# Tuning an antibody Fv against emfourin

The starting design is an antibody Fv modelled across a helix, a strand and an N-terminal loop of emfourin, a protealysin inhibitor from Microbacterium agarici. Every structure and outcome here is a computed prediction, with no assay behind it.

Target: MTPEHSVPLEQDSSPRSIVVERSGGVAGVRRSWRAELDERPEGARLRTLIETVDWARGLRVGEAGADGFRYRIRCLTSSQTCVLEAQLAESELTTTWRELIERVRESDSA

Starting Fv: VH: QVQLQQSGPELEKPGASVKISCKASGYTSTSVIFNWVKQSHGKSLEWIGLIFIKNGQTSYNQKFRGKATLTVDKSSSTAYMDLLSLTSEDSAVYFCARSPFFSLNFEYWGSGTPVTVSS VL: DIELTQSPAIMSASPGEKVTMTCSASSSVSNIHWYQQKSGTSPKRWIYDTSKLASGVPGRFSGSGSGNSYSLTISSVEAEDDATYYCQQVFNLLATFGSGTKVEIK

Computed backbone of the complex, before any changes:
């Protein structure tokens, strides 16, 4: 008996996780949240948002107010290679960026 | 296996436009990115841009903005590239390549579409 | 804009020799992918994520590096390795290819 033909055995080269780092604000505290991009429904929702936000044009760092937060959002492969990164001041966040950030925070804090 | 079938060779005059295609078949993921690559005779590879099959989002090499326009037909898993205002410098082989979700390691490559622009 | 410089541009090797080629980035990158292209054919993915061999790639091939310096090594070259090897970096949906290293087997 031989095994069925399997899908190609290529290594996981796609994003596996997303990390949100927040810095700045009045206290200057850095926080970090991580979510997995697995096959569960929340992982699918995260992947949809990741495909919606503008990574190619989102690398501008605007001037935040003295009390404003700054965000660094990264997508990592299984080997922890960063393949997508945005650095955004709070004032630069679109609705979709805010939703992505918030879902990552919620997934980590559960 | 995944295969990328590209449209056939093109012979055009300066000033013309051309549209070439790349159709994917075989097992595919739902998050597929088509990439386009230029290779002039005897020269290295130049990345032109990419397009997401799912939503049509694009990213371009700045050098090719205004020269290349990428589109996709989701229902047929086919990507298209329009090359505008052809000059002899656009004569090259144009490859499509497929990468998985946001990863641009190009897993699968088409056979290439030669484009010749004769002056 | 990140530029990738491959070295050497052309090299000759005899079967059994160890071959090493380099890919230098103008600024630090997270990873490098490598493609093999034989004359008259399409490129093939060869090494991805710096060191992972694509399916079907012989074990004599290896990749390594970090930051702005990466390499592809063939531990004992064979006639079928006669090809051009391109490095590539990808970041934020933008890709760049190196200029290529042509390996000629005597």
């Amino acid at each position: 008996m031989t095994p069925e033909h399997s899908v190609p055995l290529e290594q996981d080269s796609s994003p596996r996780s997303i990390v949100v780092e927040r810095s700045g604000g009045v206290a200057g505290v850095r926080r970090s949240w991580r979510a997995e991009l697995d096959e569960r429904p929340e992982g699918a929702r995260l992947r949809t948002l990741i495909e919606t936000v503008d990574w190619a044009r989102g690398l501008r760092v605007g001037e935040a107010g003295a009390d404003g937060f700054r965000y660094r959002i990264r997508c990592l492969t299984s080997s922890q290679t960063c393949v997508l990164e945005a650095q955004l001041a709070e004032s630069e966040l679109t609705t979709t960026w805010r939703e992505l950030i918030e879902r990552v925070r919620e997934s980590d804090s559960a | 296996q995944v295969q990328l079938q590209q449209s056939g060779p093109e012979l055009e005059k300066p000033g013309a436009s051309v549209k070439i295609s790349c159709k994917a078949s075989g097992y595919t993921s739902t998050s597929v990115i088509f990439n386009w690559v230029k290779q002039s005779h005897g020269k290295s590879l130049e990345w032109i841009g990419l397009i997401f099959i799912k939503n049509g989002q694009t990213s371009y090499n700045q050098k090719f903005r205004g020269k290349a326009t990428l589109t996709v037909d989701k229902s047929s898993s086919t990507a298209y590239m329009d090359l505008l205002s052809l000059t002899s410098e656009d004569s090259a082989v144009y490859f499509c390549a497929r990468s998985p979700f946001f990863s641009l390691n190009f897993e699968y490559w088409g056979s290439g579409t030669p484009v010749t622009v004769s002056s | 804009d990140i530029e990738l410089t491959q070295s050497p541009a052309i090299m000759s090797a005899s079967p059994g020799e160890k071959v090493t080629m380099t890919c230098s980035a103008s600024s630090s990158v997270s990873n490098i992918h490598w493609y093999q292209q034989k004359s008259g054919t399409s490129p093939k993915r060869w090494i991805y994520d710096t060191s992972k061999l694509a399916s079907g790639v012989p074990g004599r091939f290896s990749g390594s590096g970090s930051g702005n310096s990466y390499s592809l090594t063939i531990s004992s070259v064979e006639a079928e390795d006669d090809a051009t090897y391109y490095c590539q970096q990808v970041f934020n949906l933008l890709a760049t290819f190196g200029s290529g290293t042509k390996v000629e087997i005597k």

Numbering is sequential along each chain. Heavy-chain Ser31, Phe52, Lys54 and Asn55 surround the target's helical Glu51, while heavy-chain Phe101 and Phe102 rest on target Ile50. Light-chain Phe91, Asn92 and Leu93 follow the target from Cys82 to Glu85, and light-chain Arg45 and Lys52 reach target Glu10 and Gln11.

## Round 1: heavy-chain V32Y/K54R, light-chain S30N

Predicted binding is about level with the start. Heavy-chain Arg54 keeps the lysine's salt bridge to target Glu51, and Tyr32 finds no stable contact. Light-chain Asn30 adds a hydrogen bond to the target's Cys82 backbone, without net benefit.

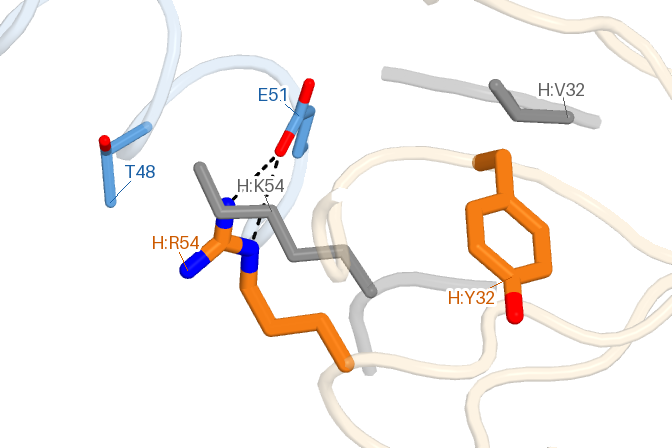
Heavy-chain K54R/V32Y with target Thr48 and Glu51; old side chains are gray, new ones orange and target residues blue. Throughout, dashed lines are the polar contacts of just the one model drawn; a bond that most other predictions lack is treated as absent in the text.

## Round 2: heavy-chain S31L/N55R/F102H

Computed binding goes down. The variant cannot be placed reliably, so the cause is uncertain. The original Ser31 and Asn55 hydrogen-bond to target Glu51, and Phe102 covers target Pro15, Ile50 and Leu84, a greasy patch that histidine may suit less well.

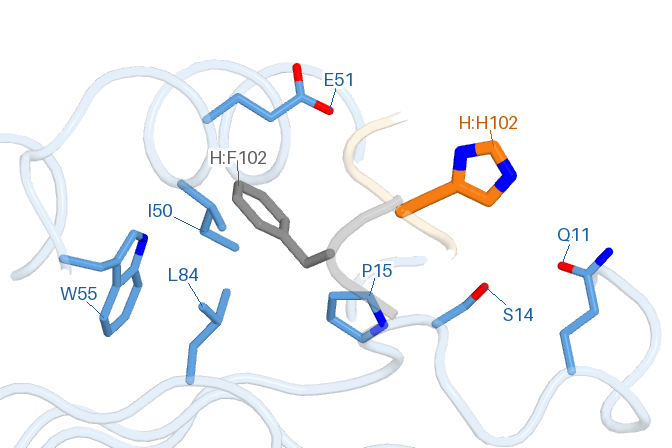
Heavy-chain F102H with target Pro15, Ile50 and Leu84.

## Round 3: heavy-chain F52M/S59N, light-chain K52A

This set is predicted to be harmless. Heavy-chain Met52 only grazes target Glu51, and light-chain Ala52 gives up target Gln11, so both original contacts look dispensable here. Light-chain Asp49 picks up target Ser13.

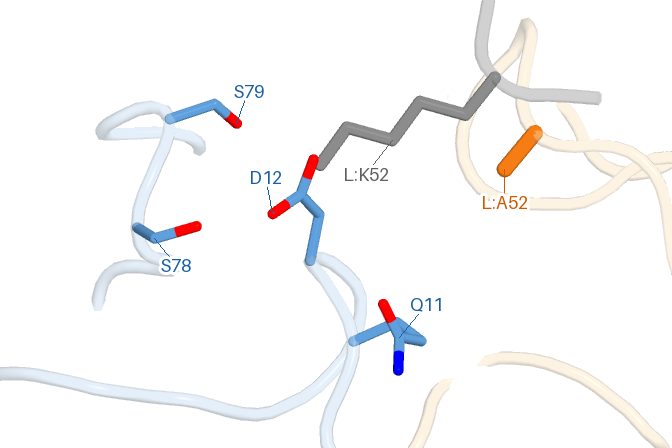
Light-chain K52A with target Gln11 and Asp12.

## Round 4: heavy-chain F102W/L104T, light-chain S30Y/N31F

The result is a predicted gain, and becomes the running best. Heavy-chain Trp102 keeps target Pro15 and Ile50, trades Leu84 for Arg47 and Glu51, and hydrogen-bonds to Glu51 and Ser14. Unlike phenylalanine, tryptophan has a ring NH to donate.

Light-chain Phe31 spreads over target Gln11, Asp12, Ser13, Thr77 and Thr81, where asparagine only brushed Thr81. Light-chain Tyr30 also leans on that threonine, and heavy-chain Thr104 grazes target Ser13. The added aromatic surface plausibly helps, though no mutation is isolated.

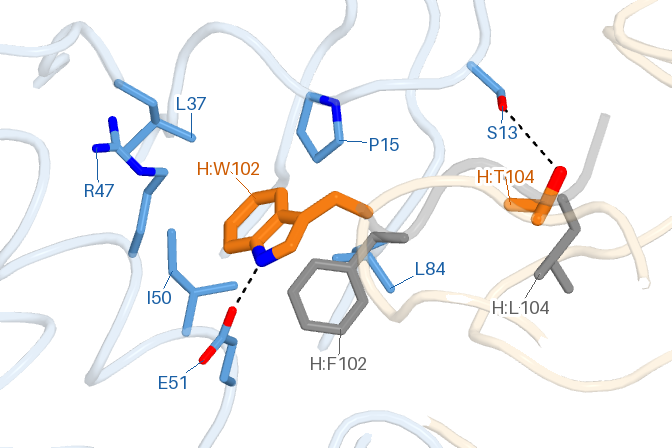
Heavy-chain F102W/L104T with target Ser13, Pro15, Arg47, Ile50 and Glu51.

## Round 5: heavy-chain S59M/F101Y, light-chain D49R/N92K

Predicted binding is far weaker, and no dependable binding mode emerges. In the running best, light-chain Asp49 hydrogen-bonds to target Ser13, and light-chain Asn92 to the target backbone at Trp55, Val83 and Glu85. Long, positive side chains may fit these sites poorly.

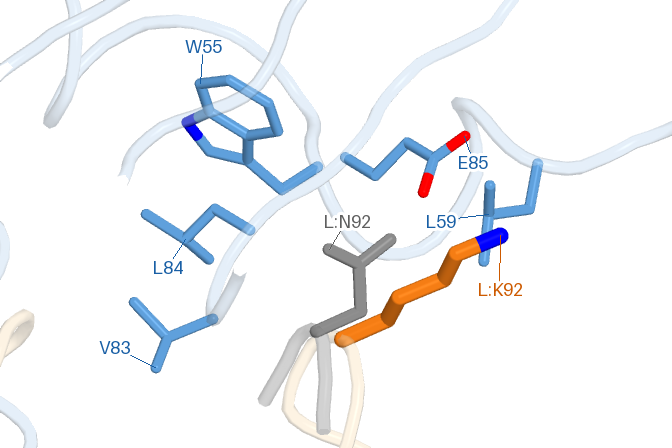
Light-chain N92K, overlaid on the earlier design's pose, with target Trp55, Val83 and Glu85.

## Round 6: heavy-chain F52Y/S59I, light-chain L93E

This is a large predicted loss. Light-chain Leu93 sits against target Leu84, whereas Glu93 hardly reaches it or Trp55; a charge beside those hydrophobic residues is a likely cost. Heavy-chain Tyr52 leans on target Glu51, but heavy-chain Ser31 loses its hydrogen bond there.

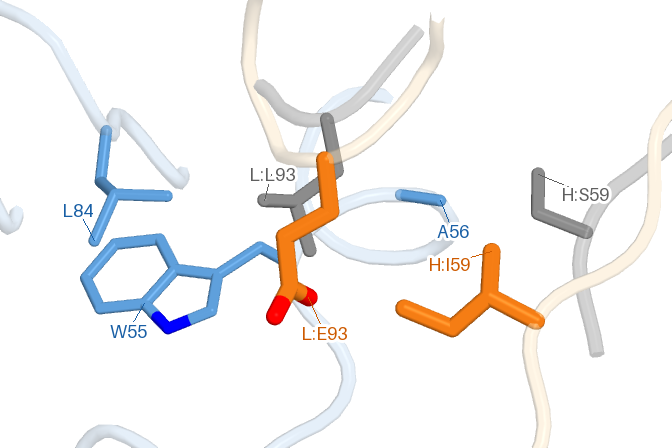
Light-chain L93E and heavy-chain S59I with target Trp55, Ala56 and Leu84.

## Round 7: heavy-chain S31T/S59V/F101R, light-chain F31V

The variant is a poorer predicted binder. Heavy-chain Arg101 gains a salt bridge to target Glu51, but abandons target Ile50, Trp55 and Leu84 and approaches the like-charged Arg47. Heavy-chain Thr31 loses serine's hydrogen bond, and light-chain Val31 holds none of the ring's contacts.

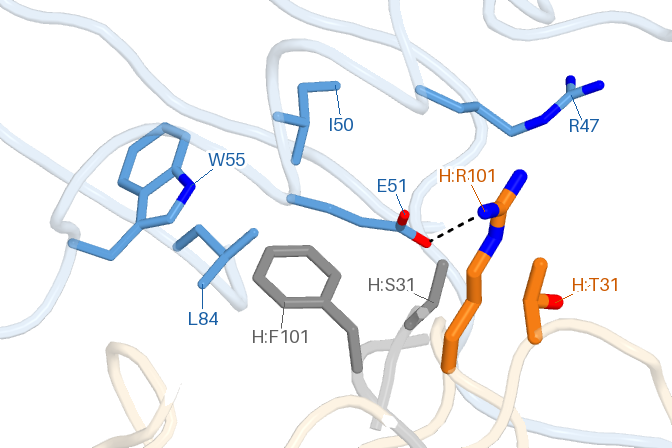
Heavy-chain F101R/S31T with target Arg47, Ile50 and Glu51.

## Round 8: heavy-chain Q57N, light-chain N92T/L93F

Computed binding hardly moves. Light-chain Thr92 and Phe93 both lie against target Trp55 and Leu84. Possibly offsetting this, heavy-chain Asn57 lacks glutamine's hydrogen bond to the target's Thr52 backbone, and heavy-chain Phe101 leaves target Leu84.

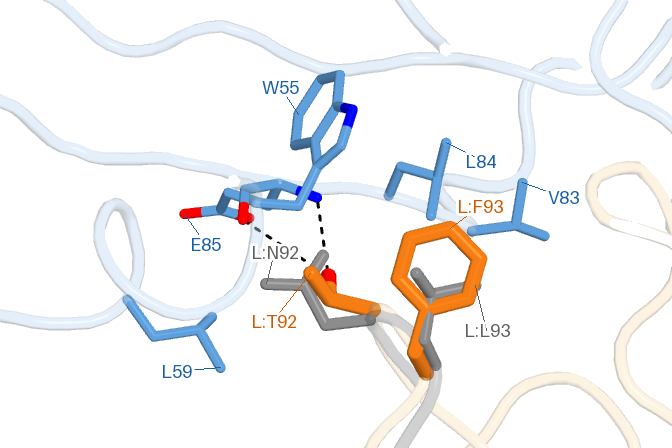
Light-chain N92T/L93F with target Trp55, Leu59 and Leu84.

## Round 9: heavy-chain S59R, light-chain D49E/L94V

These mutations are predicted to be harmful. Heavy-chain Arg59 forms a salt bridge with target Asp54, but the Fv shifts and heavy-chain Trp102 loses its hydrogen bonds. Light-chain Glu49 touches target Ser13 without aspartate's hydrogen bonds, perhaps because it is too long.

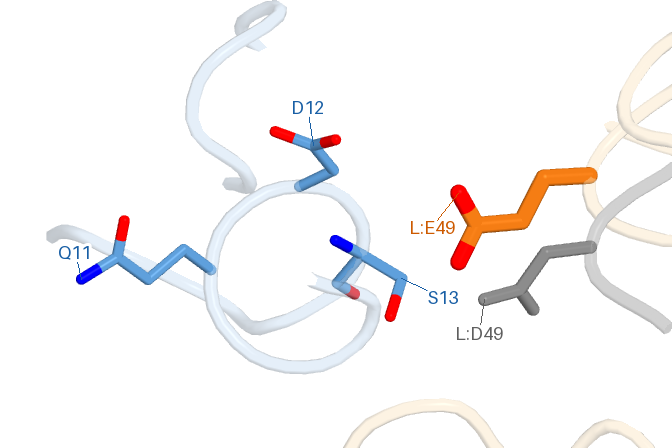
Light-chain D49E with target Gln11, Asp12 and Ser13.

## Round 10: heavy-chain S59A/F101K, light-chain F31V

Predicted binding is weaker. Neither heavy-chain Lys101 nor light-chain Val31 holds a lasting contact, so two broad aromatic footprints disappear together. Heavy-chain Ala59, like serine, just skims target Ala56.

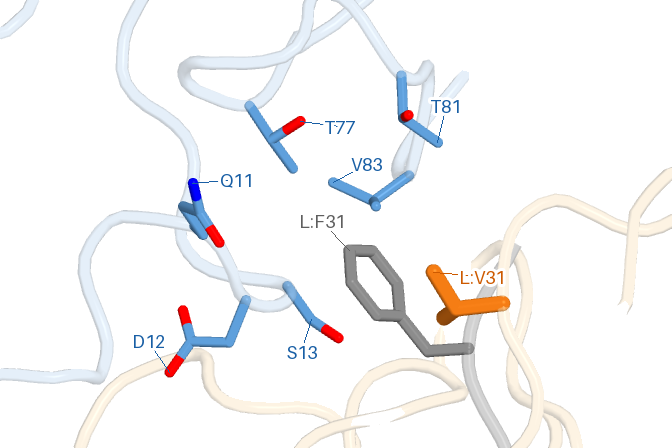
Light-chain F31V with target Gln11, Asp12, Ser13 and Thr77.

## Round 11: heavy-chain F101Y, light-chain F31L/N92S

Computed binding goes down. Heavy-chain Tyr101 hydrogen-bonds to the target's Ile50 backbone but leaves Trp55 and Leu84. Light-chain Ser92 keeps only the bond to target Glu85. Light-chain Leu31 merely brushes target Ser13, suggesting that hydrophobicity alone cannot replace the flat ring.

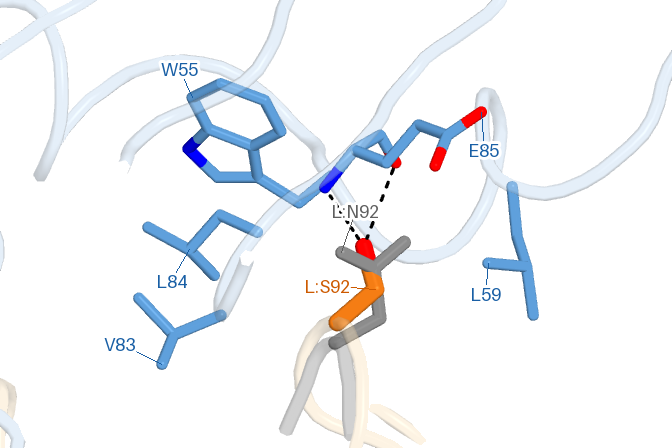
Light-chain N92S with target Trp55, Val83 and Glu85.

## Round 12: heavy-chain S31N/Q57I/S103D, light-chain F31S

The combination brings a predicted loss. Heavy-chain Asn31 preserves the hydrogen bond to target Glu51, and Asp103 adds one to target Ser13. However, heavy-chain Ile57 cannot donate glutamine's bond, heavy-chain Trp102 lets go of target Glu51, and light-chain Ser31 loses the ring's whole footprint.

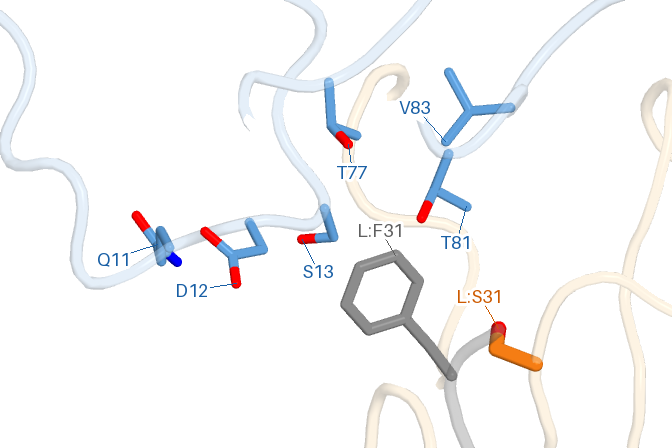
Light-chain F31S with target Gln11, Asp12, Ser13 and Thr77.

## Round 13: heavy-chain Q57N/S103T, light-chain N92T

This variant is a better predicted binder and takes over as the running best. Heavy-chain Asn57 hydrogen-bonds to the target backbone at Thr52 and Val53, and the backbone of heavy-chain Thr103 bonds to target Ser13. Light-chain Thr92, which carries a methyl group, settles against target Trp55 and Leu84 while keeping the bonds to Val83 and Glu85.

Q57N and N92T also appear in the neutral round 8, so their partner mutation seems to matter.

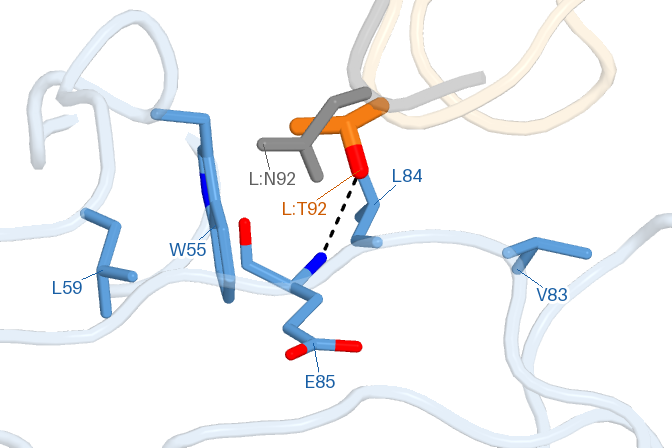
Light-chain N92T with target Trp55, Val83, Leu84 and Glu85.

## Round 14: heavy-chain F101L/T103Q, light-chain F31V/L93I

Computed binding goes down sharply, and the model finds no convincing placement. Removing the rings that cover target Ile50 and Ser13 may contribute, but all four mutations change interface residues.

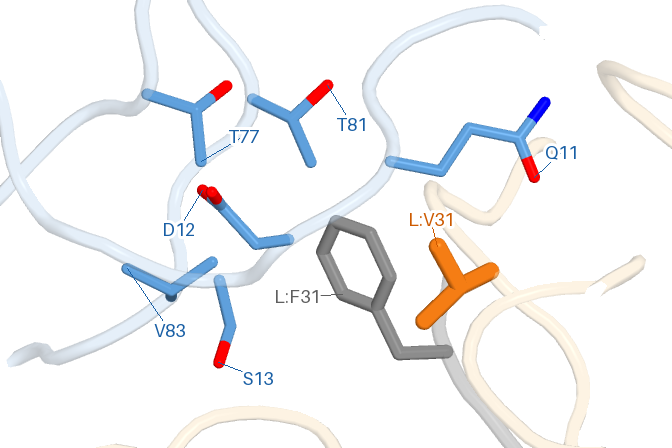
Light-chain F31V with target Asp12, Ser13 and Thr77.

## Round 15: heavy-chain W102F, light-chain F31N/T92N

These reversions make a much poorer predicted binder. Heavy-chain Phe102 regains target Leu84 but loses Arg47 and Glu51. Light-chain Asn31 leaves the target's N-terminal loop, and light-chain Asn92 drops the backbone pairing with target Val83.

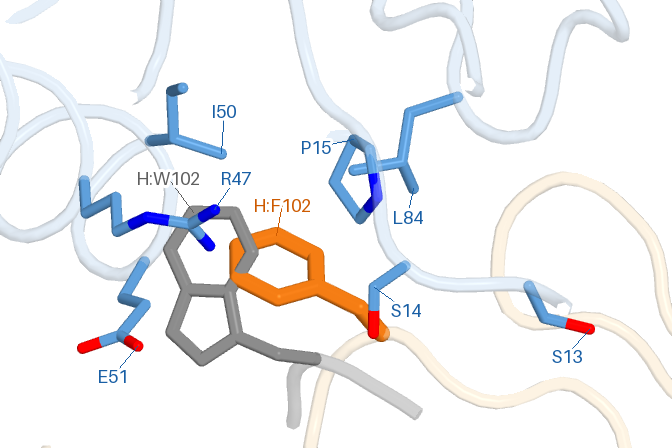
Heavy-chain W102F with target Pro15, Arg47, Ile50, Glu51 and Leu84.

## Round 16: heavy-chain W102F/T103Y, light-chain T92N

Predicted binding is weaker. Heavy-chain Phe102 matches tryptophan's packing but lacks its hydrogen bond to target Glu51, and heavy-chain Tyr103 trades the bond to target Ser13 for contact with Ser14. Light-chain Asn92 retains only target Glu85. The loss is smaller than in round 15, which fits a role for light-chain Phe31, although heavy-chain position 103 also differs.

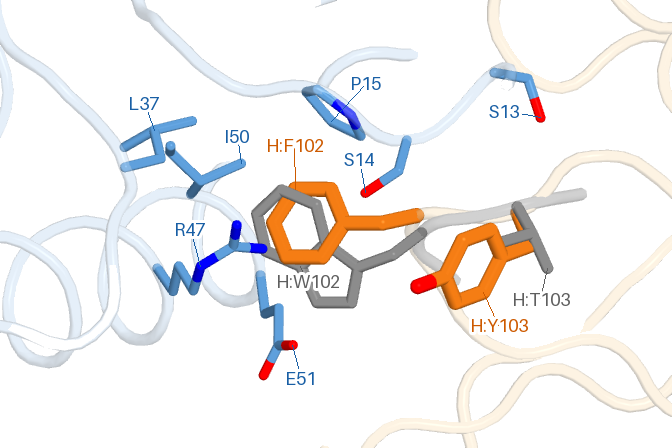
Heavy-chain W102F/T103Y with target Ser13, Ser14 and Glu51.

## Round 17: heavy-chain I33F/N105Y, light-chain L93F

Computed binding goes up, and these mutations are kept. Light-chain Phe93 extends leucine's contact with target Leu84 to Trp55. Heavy-chain Phe33 and Tyr105 make no stable target contact, so any effect is presumably indirect. Heavy-chain Thr104 gains a hydrogen bond to target Ser13 and Trp102 regains Ser14, while heavy-chain Asn57 loses its bonds. Given round 8, L93F cannot claim the gain alone.

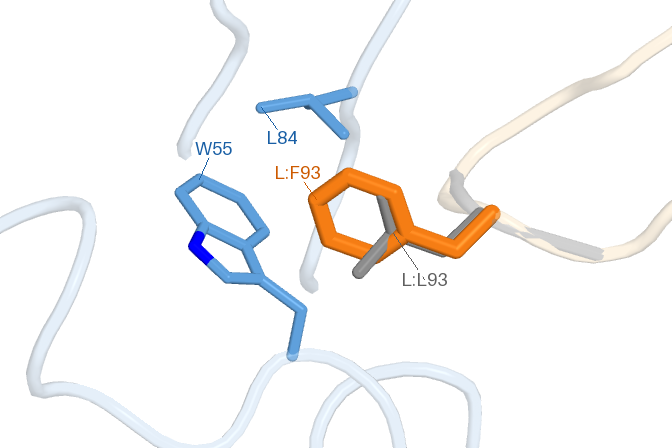
Light-chain L93F with target Trp55 and Leu84.

## The resulting design

The round 17 design is the best overall, a far better predicted binder than the start, with a confidently modelled interface. It carries heavy-chain I33F/Q57N/F102W/S103T/L104T/N105Y and light-chain S30Y/N31F/N92T/L93F.

Final Fv: VH: QVQLQQSGPELEKPGASVKISCKASGYTSTSVFFNWVKQSHGKSLEWIGLIFIKNGNTSYNQKFRGKATLTVDKSSSTAYMDLLSLTSEDSAVYFCARSPFWTTYFEYWGSGTPVTVSS VL: DIELTQSPAIMSASPGEKVTMTCSASSSVYFIHWYQQKSGTSPKRWIYDTSKLASGVPGRFSGSGSGNSYSLTISSVEAEDDATYYCQQVFTFLATFGSGTKVEIK

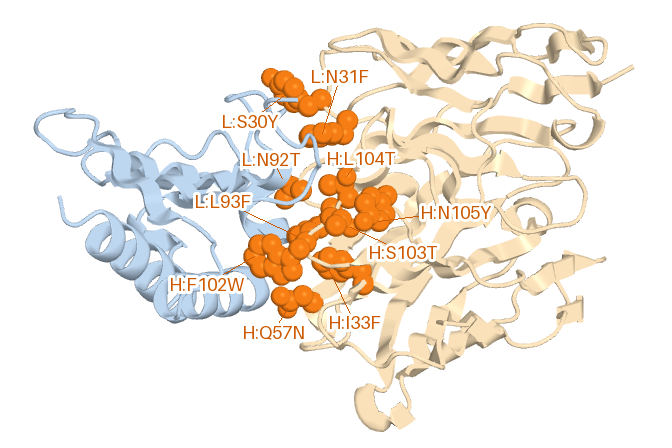
The final complex, with the target pale blue, the Fv pale orange and changed side chains as orange spheres.

## What the target wants

At the target's Ile50 and Glu51, the predictions favor rings backed by polar partners: heavy-chain Phe101 for packing, Trp102 for packing and hydrogen bonding, Ser31 as a donor, and lysine or arginine at heavy-chain 54.

Around target Gln11 to Ser13, they favor a flat ring at light-chain 31, with short hydrogen-bonding side chains at light-chain 49 (aspartate) and heavy-chain 104 (threonine).

Along the target's Cys82 to Glu85 and nearby Trp55, they favor light-chain Phe91, Thr92 pairing with the target backbone, and hydrophobic leucine or phenylalanine at light-chain 93.

They disfavor smaller residues at light-chain 31, replacing either heavy-chain ring at 101 or 102, lengthening light-chain Asp49, and putting charge at light-chain 92 or 93. New salt bridges do not rescue variants that lose packing. Because the mutations come in groups, these preferences are inferred from the overall pattern.